A Nanobody Against a Pseudomonadota Glycosyltransferase: Side Chains at the Interface

The target is a glycosyltransferase from Pseudomonadota, or perhaps one domain of it. The binder is a nanobody, numbered here sequentially along its chain. All structures and binding outcomes described here are computed; none has been measured.

Target sequence: MNIFQIFISDEGEKDVVFSPYLEMAINSVKSSIPHTSHHIYSHQELREWIQHEYGNEILQAFDKLIPYAFKADLARYLLLYKFGGWYFDISVRVLNGVNVGNDIDFITFFDMPLYSKVSYACNNAIIYSKAKSIILEDTINEVLKNIANENYGKSVLAPTGPICLGKFVAKHTEKLNIHTGLFTELTPSYPNKNRGFVLDNGILFALHKPGNIGGDLTQLGAKGTNNYGELYRVRNIYNKNIHLPNDLILNYNI

Starting nanobody sequence: QVQLVESGGGLVRPGGSLRLSCAASGSTASIDAMGWYRQAPGKQRELVARITYGGSTNYADSVKGRFTISRDNAKNAVYLQMNSLKPEDTAVYYCNAEPSFPGRPDYWGQGTQVTVSS

A model of the two together, with the target as the first chain:
């Protein structure tokens, strides 16, 4: 069982110093989830891995994304597609272990409909997948298409995020053994402070990071991140100097 | 940066026991598996035992049933209990830690001598 986490920042990977909260969150994943390997990918390590594994055109798609959270979205799908296993955002605090049976193809969590405005969005902060999942293949190919066409979609969640993933979870629900939990507010008085991931058996699996700025870990003591919500609002999520084939897909380039 | 400090080596008779300890300090959230390698004179360094933060273990076949690796996550420490020691176990034992960041070199301790002889 592989565990993948991603931390993209301007500060580089050599001397990453995690805040006490992030250290506790990382250790909560390692202690709670049975695994044989645990990997934290930095920006440079992702670029090197993507180029080696998928070639220069897929690397250019990754580089064309400006928001670090959007880069991390594409990269988590690519890692899980190649290796299978778990992905956790670095700020997620896991509270309980879970046994993943050999028959389980995918584990995800419905995103909150009040924010997504769709019935099918799946929060991508926590994903379990078998290797070579058709859900992730379809998701990756849609992300590549969105990048190549500079598509913004209807919200910040659409180009790479929960709306994109949730579409293809929904498409494959009849053919795959998918366990879908719920990402929900736990305390109503300040809904951005206490959000959690509830498994489909009702167990509170994990806590989401506190904060009101998507993808920006500054309030958790991280430095050198960027604000994907701001970049989306000012229409600056794609590097206009990078041009991609209109038909770029994962499977036809190999 | 992670630093590893070993202790507990020494001289012991065949059939005896030793307990090795290794303490990690520094940026320890970015390491996962820790363990022990050994190197006898004129031989290549070989894995002895490995344990993840979550407690999953791997042993070399030559030490299974005789050696036990354990971990104290609160202290960032790993221990190797070596029982039924043989002359063939004589080596320098190195603590090892695997970084969670791919492509980075492993961390190594300075080594501690274990000598099994009459």
């Amino acid at each position: 069982m592989n565990i993948f986490q991603i931390f993209i920042s301007d500060e580089g990977e050599k001397d990453v110093v995690f805040s006490p909260y992030l250290e506790m969150a990382i250790n909560s994943v390692k202690s709670s989830i049975p695994h044989t390997s645990h990997h934290i990918y930095s920006h440079q390590e992702l670029r090197e891995w993507i180029q080696h594994e998928y070639g220069n055109e897929i690397l250019q798609a990754f580089d064309k994304l400006i928001p670090y959270a959007f880069k991390a979205d594409l990269a988590r799908y690519l890692l899980l597609y190649k290796f299978g296993g778990w992905y956790f955002d670095i700020s997620v605090r896991v509270l309980n272990g879970v046994n993943v049976g050999n028959d389980i193809d995918f584990i995800t969590f419905f995103d909150m409909p009040l924010y997504s405005k769709v019935s099918y969005a799946c929060n991508n902060a926590i994903i379990y997948s078998k290797a070579k999942s058709i859900i992730l293949e379809d998701t990756i190919n849609e992300v590549l298409k969105n990048i190549a066409n500079e598509n913004y979609g209807k919200s910040v969640l659409a180009p790479t995020g929960p709306i994109c993933l949730g579409k293809f979870v929904a498409k494959h629900t009849e053919k795959l053994n998918i366990h879908t939990g719920l990402f929900t507010e736990l305390t109503p008085s300040y809904p951005n402070k206490n959000r959690g991931f509830v498994l489909d058996n009702g167990i509170l699996f994990a806590l989401h990071k506190p904060g009101n700025i998507g993808g920006d870990l500054t309030q958790l003591g991280a430095k050198g991140t960027n604000n994907y919500g701001e970049l989306y609002r000012v229409r600056n999520i794609y590097n206009k100097n990078i041009h991609l084939p209109n038909d770029l897909i994962l499977n036809y380039n190999i | 940066q992670v630093q590893l400090v070993e202790s507990g080596g020494g001289l012991v008779r065949p059939g005896g026991s030793l307990r090795l300890s290794c303490a990690a300090s520094g940026s320890t959230a970015s390491i996962d598996a820790m363990g022990w390698y050994r190197q006898a004179p004129g031989k290549q360094r070989e894995l002895v035992a490995r344990i993840t933060y979550g407690g999953s273990t791997n042993y070399a076949d030559s030490v299974k049933g005789r050696f036990t690796i354990s971990r104290d996550n609160a202290k960032n420490a790993v221990y190797l209990q070596m029982n039924s020691l043989k002359p063939e176990d004589t080596a320098v034992y190195y603590c090892n830690a695997e970084p969670s960041f791919p492509g980075r070199p492993d961390y190594w301790g300075q080594g501690t001598q274990v000598t099994v002889s009459s």

The starting design lays all three of its binding loops on a surface formed by target helices, strands and loops. In CDR1, Ala29 packs on target Glu23, the backbones of Ala29 and Ile31 hydrogen-bond to Lys30, and Asp32 packs on Lys30 and His38 and hydrogen-bonds to His35. In CDR2, Arg50 and Ser56 reach the backbones of Thr36 and His35, while Tyr53 packs on Asn27, Lys30 and Ser31. In CDR3, Ser100 hydrogen-bonds to His38 and pairs with Ile40 through its backbone, Phe101 packs on Val16, Phe18, Ile40 and Glu45, Pro102 packs on His39 and Tyr41, and Arg104 forms a salt bridge with Glu45. Each candidate below changes the best design so far, which at first is this one.

The first candidate carries Ser30Phe, in CDR1. It is predicted to be very harmful, and the best design so far stays as it is. Ser30 has no steady target contact to lose. The model finds no trustworthy placement for the variant, so the contacts cannot explain the result; the bulk of phenylalanine may be hard to fit here.

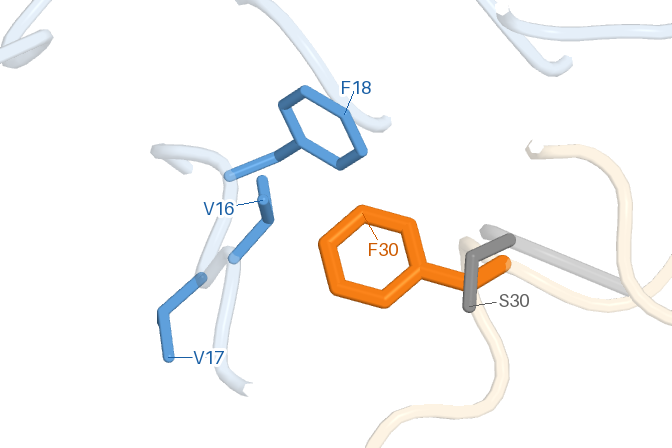
Close-up of Ser30Phe laid onto the earlier design's pose, with the old side chain gray, the new one orange and target residues Val16, Val17 and Phe18 blue. In every panel, a dashed line is a polar contact in that particular model; the discussion ignores those that don't recur across predictions.

The next candidate combines Ala29Asp in CDR1 with Thr52Val and Tyr53Asp in CDR2. Together they are predicted to weaken binding greatly, and none is kept. Ala29 sits against Glu23, so a new negative charge there would probably be repelled. The complex is not modelled reliably, though, and the three effects cannot be separated.

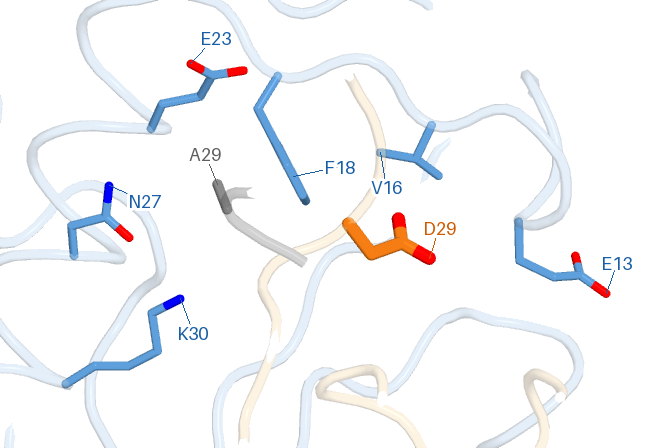
Close-up of Ala29Asp laid onto the earlier design's pose, with target residues Glu13, Val16, Phe18, Glu23, Asn27 and Lys30.

Tyr53Gly, in CDR2, comes alone. It is predicted to be helpful, and it is carried forward. Tyr53 packs on Asn27, Lys30 and Ser31; Gly53 makes only slight contact with Lys30, Ser31 and His35. Elsewhere, Thr52 gains a hydrogen bond to the backbone of His35 and Ser56 packs on Thr36, while Arg50 loses its bond to the backbone of Thr36. Perhaps removing the large ring lets its neighbors settle closer.

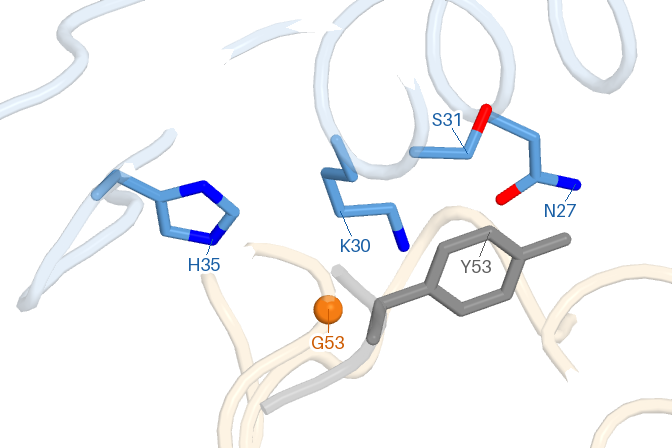
Close-up of Tyr53Gly, with target residues Asn27, Lys30, Ser31 and His35.

Another candidate joins Ser30Leu in CDR1 to Pro102Lys and Gly103Arg in CDR3. The set is predicted to strengthen binding, and all three mutations are kept. Leu30 packs on Phe18, which Ser30 only grazed. Lys102 still packs on His39 but gives up Tyr41. Arg103, where glycine had no steady contact, forms salt bridges with Glu13 and Glu48 and packs on Glu45, although Arg104 loses its own salt bridge with Glu45. Added positive charge probably suits this acidic patch, but the share of each mutation is unknown.

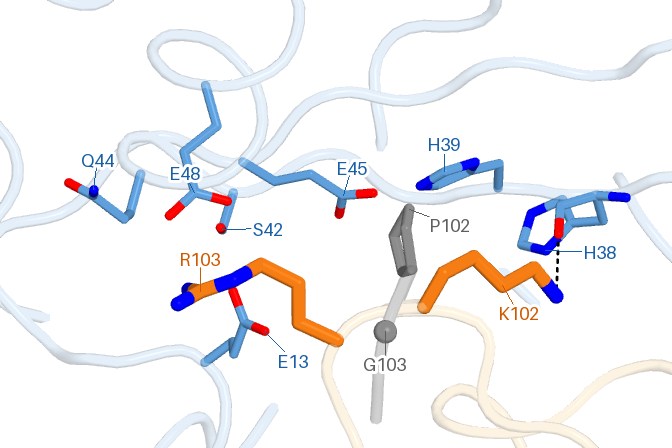
Close-up of Pro102Lys and Gly103Arg, with target residues Glu13, His38, His39, Ser42, Gln44, Glu45 and Glu48.

Thr28Asn, in CDR1, is predicted to be harmful, so Thr28 remains. The backbone bonds from position 28 to Glu23 and Lys30 persist, but the side-chain hydrogen bond to Asn27 disappears. Nearby, Ala29 loses its backbone bond to Lys30, and Asp32 trades His35 for the backbone of His38. The loss of these polar contacts may account for the result.

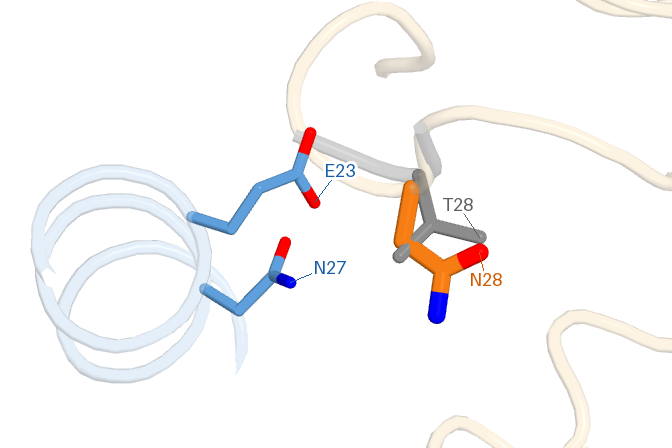
Close-up of Thr28Asn, with target residues Glu23 and Asn27.

In CDR2, Gly54Asn is likewise predicted to weaken binding and is dropped. Gly54 has only glancing contacts, whereas Asn54 packs on Ser31, Ile33 and Pro34 and pairs with Lys30 through its backbone. Meanwhile Thr52 loses its bond to the backbone of His35, and Asp32 its bond to His35. The new contacts evidently do not make up for whatever is lost, and the contact pattern does not settle why.

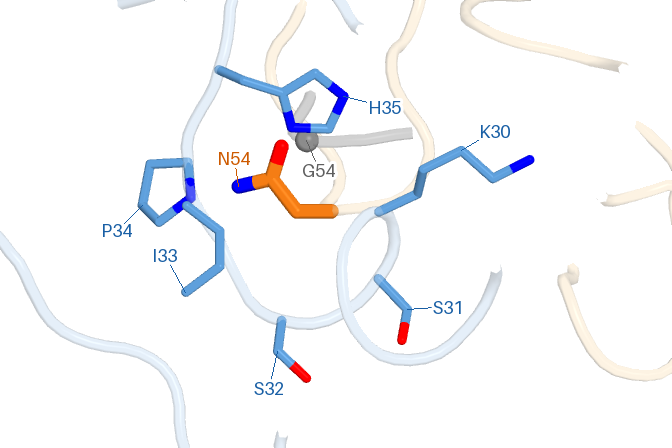
Close-up of Gly54Asn, with target residues Lys30, Ser31, Ser32, Ile33, Pro34 and His35.

Arg104Ile changes the end of the CDR3 contact region. It is predicted to be severely harmful, and Arg104 stays. Isoleucine packs on the same residues as arginine, Glu13 and Lys14, but has no positive charge to set beside Glu13, which is a likely reason for the loss. Ser27 and Thr28 also lose their hydrogen bonds to Glu23 and Asn27.

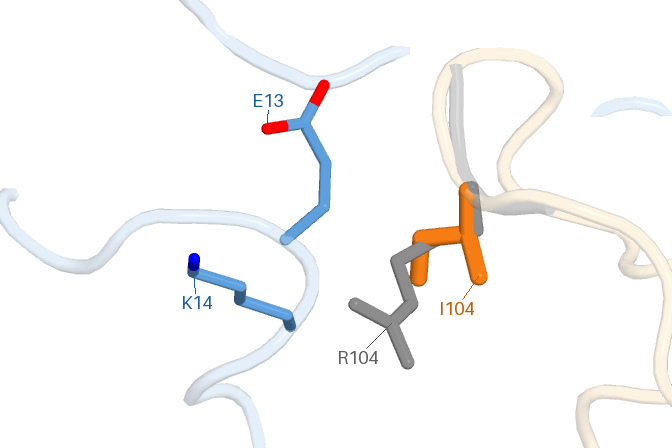
Close-up of Arg104Ile, with target residues Glu13 and Lys14.

Gly53Leu is next tried with Ser100Leu and Phe101Leu in CDR3. This trio is predicted to weaken binding by a wide margin and is set aside. Ser100 hydrogen-bonds to His38, which a leucine side chain cannot do, and Phe101 packs on Glu13, Val16, Phe18, Ile40 and Ser42. No dependable pose emerges, so blame cannot be assigned.

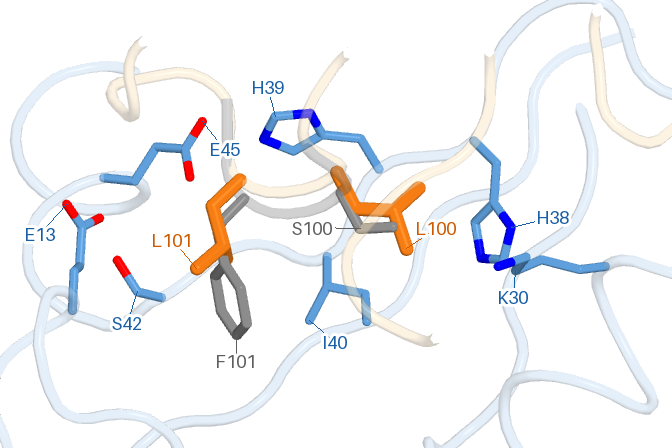
Close-up of Phe101Leu and Ser100Leu, with target residues Glu13, Lys30, His38, His39, Ile40, Ser42 and Glu45.

A further candidate has Ser27Arg, Gly53Pro and Phe101Leu. The combination is predicted to be strongly harmful, and the best design so far is unchanged. Ser27 hydrogen-bonds to Glu23, Gly53 makes only light contact, and Phe101 fills its apolar surroundings. With no reliable model of the variant, the cause stays open.

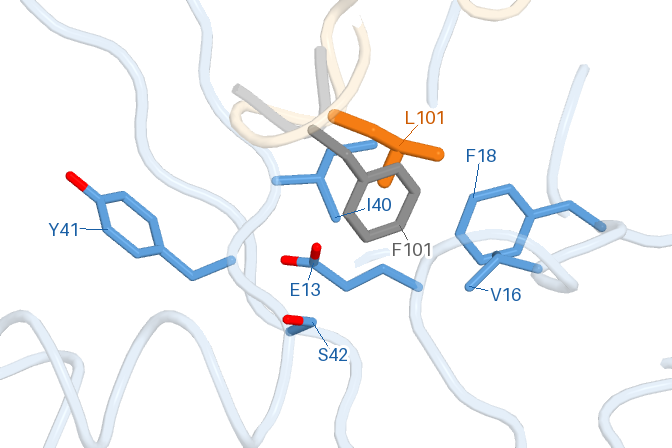
Close-up of Phe101Leu, with target residues Glu13, Val16, Phe18, Ile40, Tyr41 and Ser42.

Asp32Ser, Phe101Arg and Lys102Tyr are made together. They are predicted to be very harmful, and none is retained. Ser32 keeps only its packing on His38. Arg101 gains a salt bridge with Glu45 but gives up Val16, Phe18 and Ile40, and Tyr102 moves onto Tyr41, Glu45 and Trp49. Arg103 also loses its salt bridge with Glu13. Charge at position 101 may be a poor exchange for apolar contact, though the other mutations could contribute.

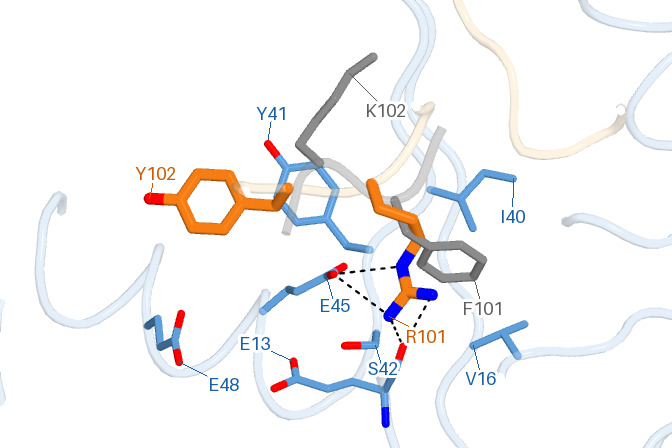
Close-up of Phe101Arg and Lys102Tyr, with target residues Glu13, Val16, Ile40, Tyr41, Ser42, Glu45 and Glu48.

With Leu30Ile, Phe101Leu and Arg103Tyr, binding is predicted to weaken greatly, so the set is rejected. Ile30 still packs on Phe18. Leu101, however, touches only Ile40 of its former partners, and Tyr103 replaces salt bridges to Glu13 and Glu48 with a hydrogen bond to Glu48. Lost apolar surface and lost charge could both matter.

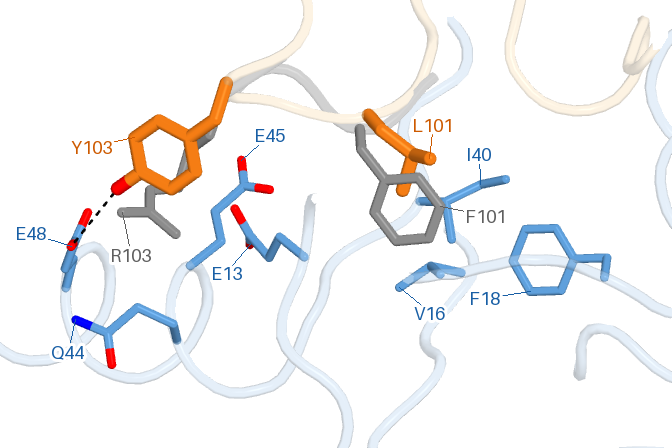
Close-up of Phe101Leu and Arg103Tyr, with target residues Glu13, Val16, Phe18, Ile40, Gln44, Glu45 and Glu48.

Thr28Pro and Ala29Gly are combined with Gly54Ala. Again the prediction is of a large loss, and the earlier residues stay. Pro28 retains a backbone bond to Lys30 but not the one to Glu23, nor the side-chain bond to Asn27. Gly29 loses its backbone bonds and firm packing on Glu23 and Ile26, while Ala54 gains a backbone pairing with Lys30. The weakened CDR1 contacts are a plausible cause, but not an isolated one.

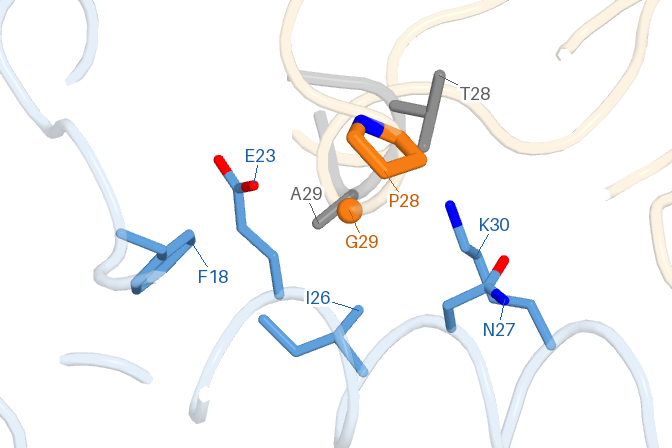
Close-up of Ala29Gly and Thr28Pro, with target residues Phe18, Glu23, Ile26, Asn27 and Lys30.

Phe101Tyr tests position 101 by itself. It is predicted to be very harmful, and Phe101 stays. Tyr101 keeps its packing on Glu13, Val16, Ile40 and Ser42 and adds a hydrogen bond to the backbone of Glu13, but it loses Phe18. The added polar hydroxyl probably sits poorly in these largely apolar surroundings.

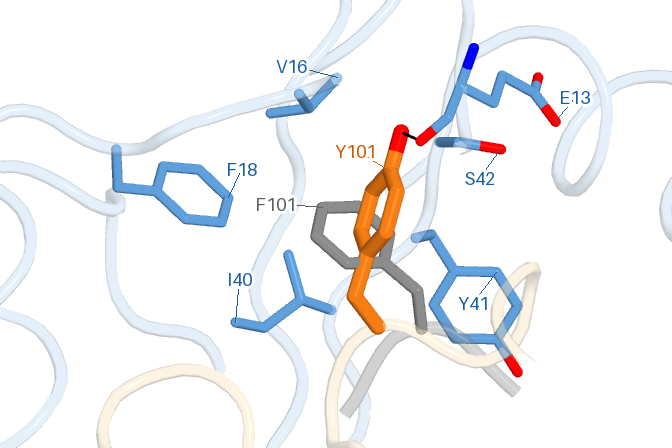
Close-up of Phe101Tyr, with target residues Glu13, Val16, Phe18, Ile40, Tyr41 and Ser42.

Arg104Asn is predicted to weaken binding severely, and it is not adopted. Arg104 packs on Glu13 and Lys14; the model gives no trustworthy contacts for Asn104. As with isoleucine, the positive charge near Glu13 is gone, which may explain the loss.

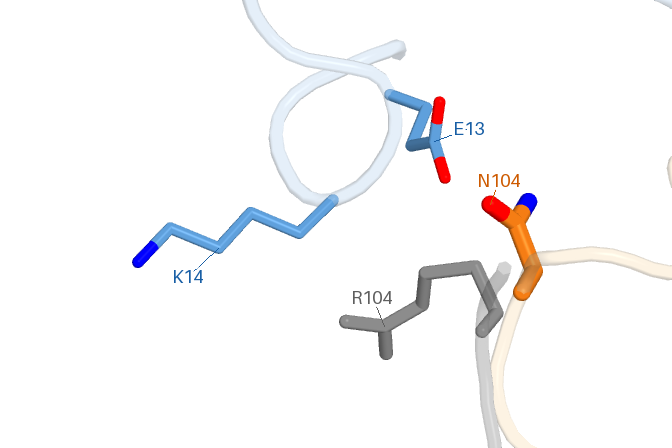
Close-up of Arg104Asn laid onto the earlier design's pose, with target residues Glu13 and Lys14.

Gly54Asp returns to CDR2. It is predicted to be helpful and becomes part of the best design so far. Asp54 packs on Pro34, His35 and Thr36 and pairs with His35 through its backbone, where Gly54 made only faint contact. Asp32 now packs on Ser37 and bonds to the backbone of His38, though Thr28 loses its bond to Asn27. Asparagine is similar in size but uncharged, so the negative charge, with Lys30 nearby, may be what helps.

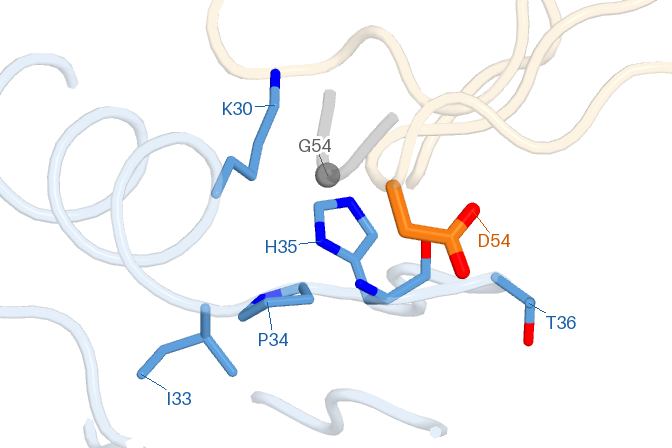
Close-up of Gly54Asp, with target residues Lys30, Ile33, Pro34, His35 and Thr36.

The last candidate is Ile31Val, in CDR1. It is predicted to be harmless, neither gaining nor losing noticeably, and Ile31 is kept. The backbone hydrogen bond to Lys30 remains, which fits a small change between two apolar side chains. Arg104 no longer packs on Lys14, with no evident cost.

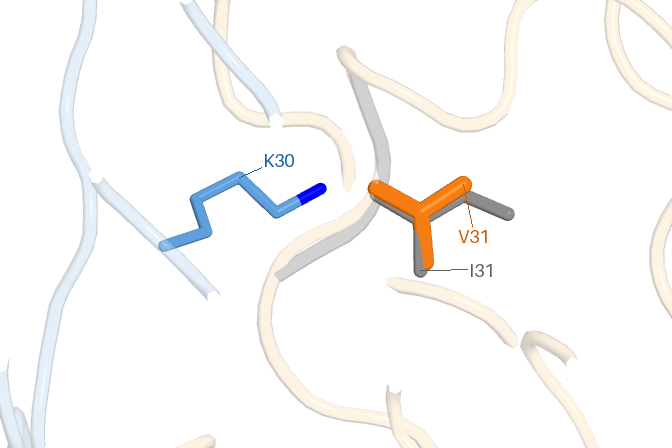
Close-up of Ile31Val, with target residue Lys30.

The overall best is therefore the design carrying Ser30Leu, Tyr53Gly, Gly54Asp, Pro102Lys and Gly103Arg, predicted to bind far better than the starting nanobody.

Final nanobody sequence: QVQLVESGGGLVRPGGSLRLSCAASGSTALIDAMGWYRQAPGKQRELVARITGDGSTNYADSVKGRFTISRDNAKNAVYLQMNSLKPEDTAVYYCNAEPSFKRRPDYWGQGTQVTVSS

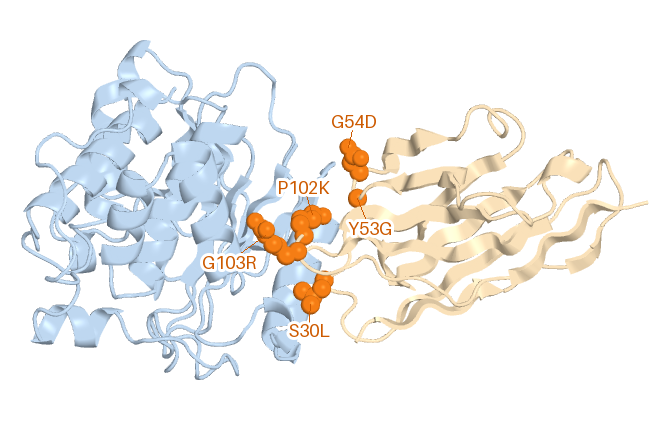
The whole final complex, with the target pale blue, the binder pale orange and the side chains that differ from the start shown as orange spheres.

What this target wants, as far as the predictions show, is an apolar aromatic anchor with charge matched around it. Binder position 101 favors phenylalanine, against Val16, Phe18 and Ile40: tyrosine alone is costly, and leucine and arginine appear only in combinations that fail. Position 104 favors arginine near Glu13, since isoleucine and asparagine each do great harm. Arginine at 103, facing Glu13, Glu45 and Glu48, also looks favorable, but it arrived together with Leu30 and Lys102, so its own worth is unproven. In CDR2, the predictions favor a small glycine at 53 over tyrosine, and aspartate at 54 over glycine or asparagine. In CDR1, threonine at 28 is preferred to asparagine, and valine can stand in for isoleucine at 31. Leucine at 30 comes from a successful set, while phenylalanine there was harmful in the starting design. Ser100, which bonds to His38, and Asp32 are best left alone, though their replacements were tried only in company. The things to avoid are polar groups at 101, loss of positive charge at 104 and, more tentatively, negative charge beside Glu23.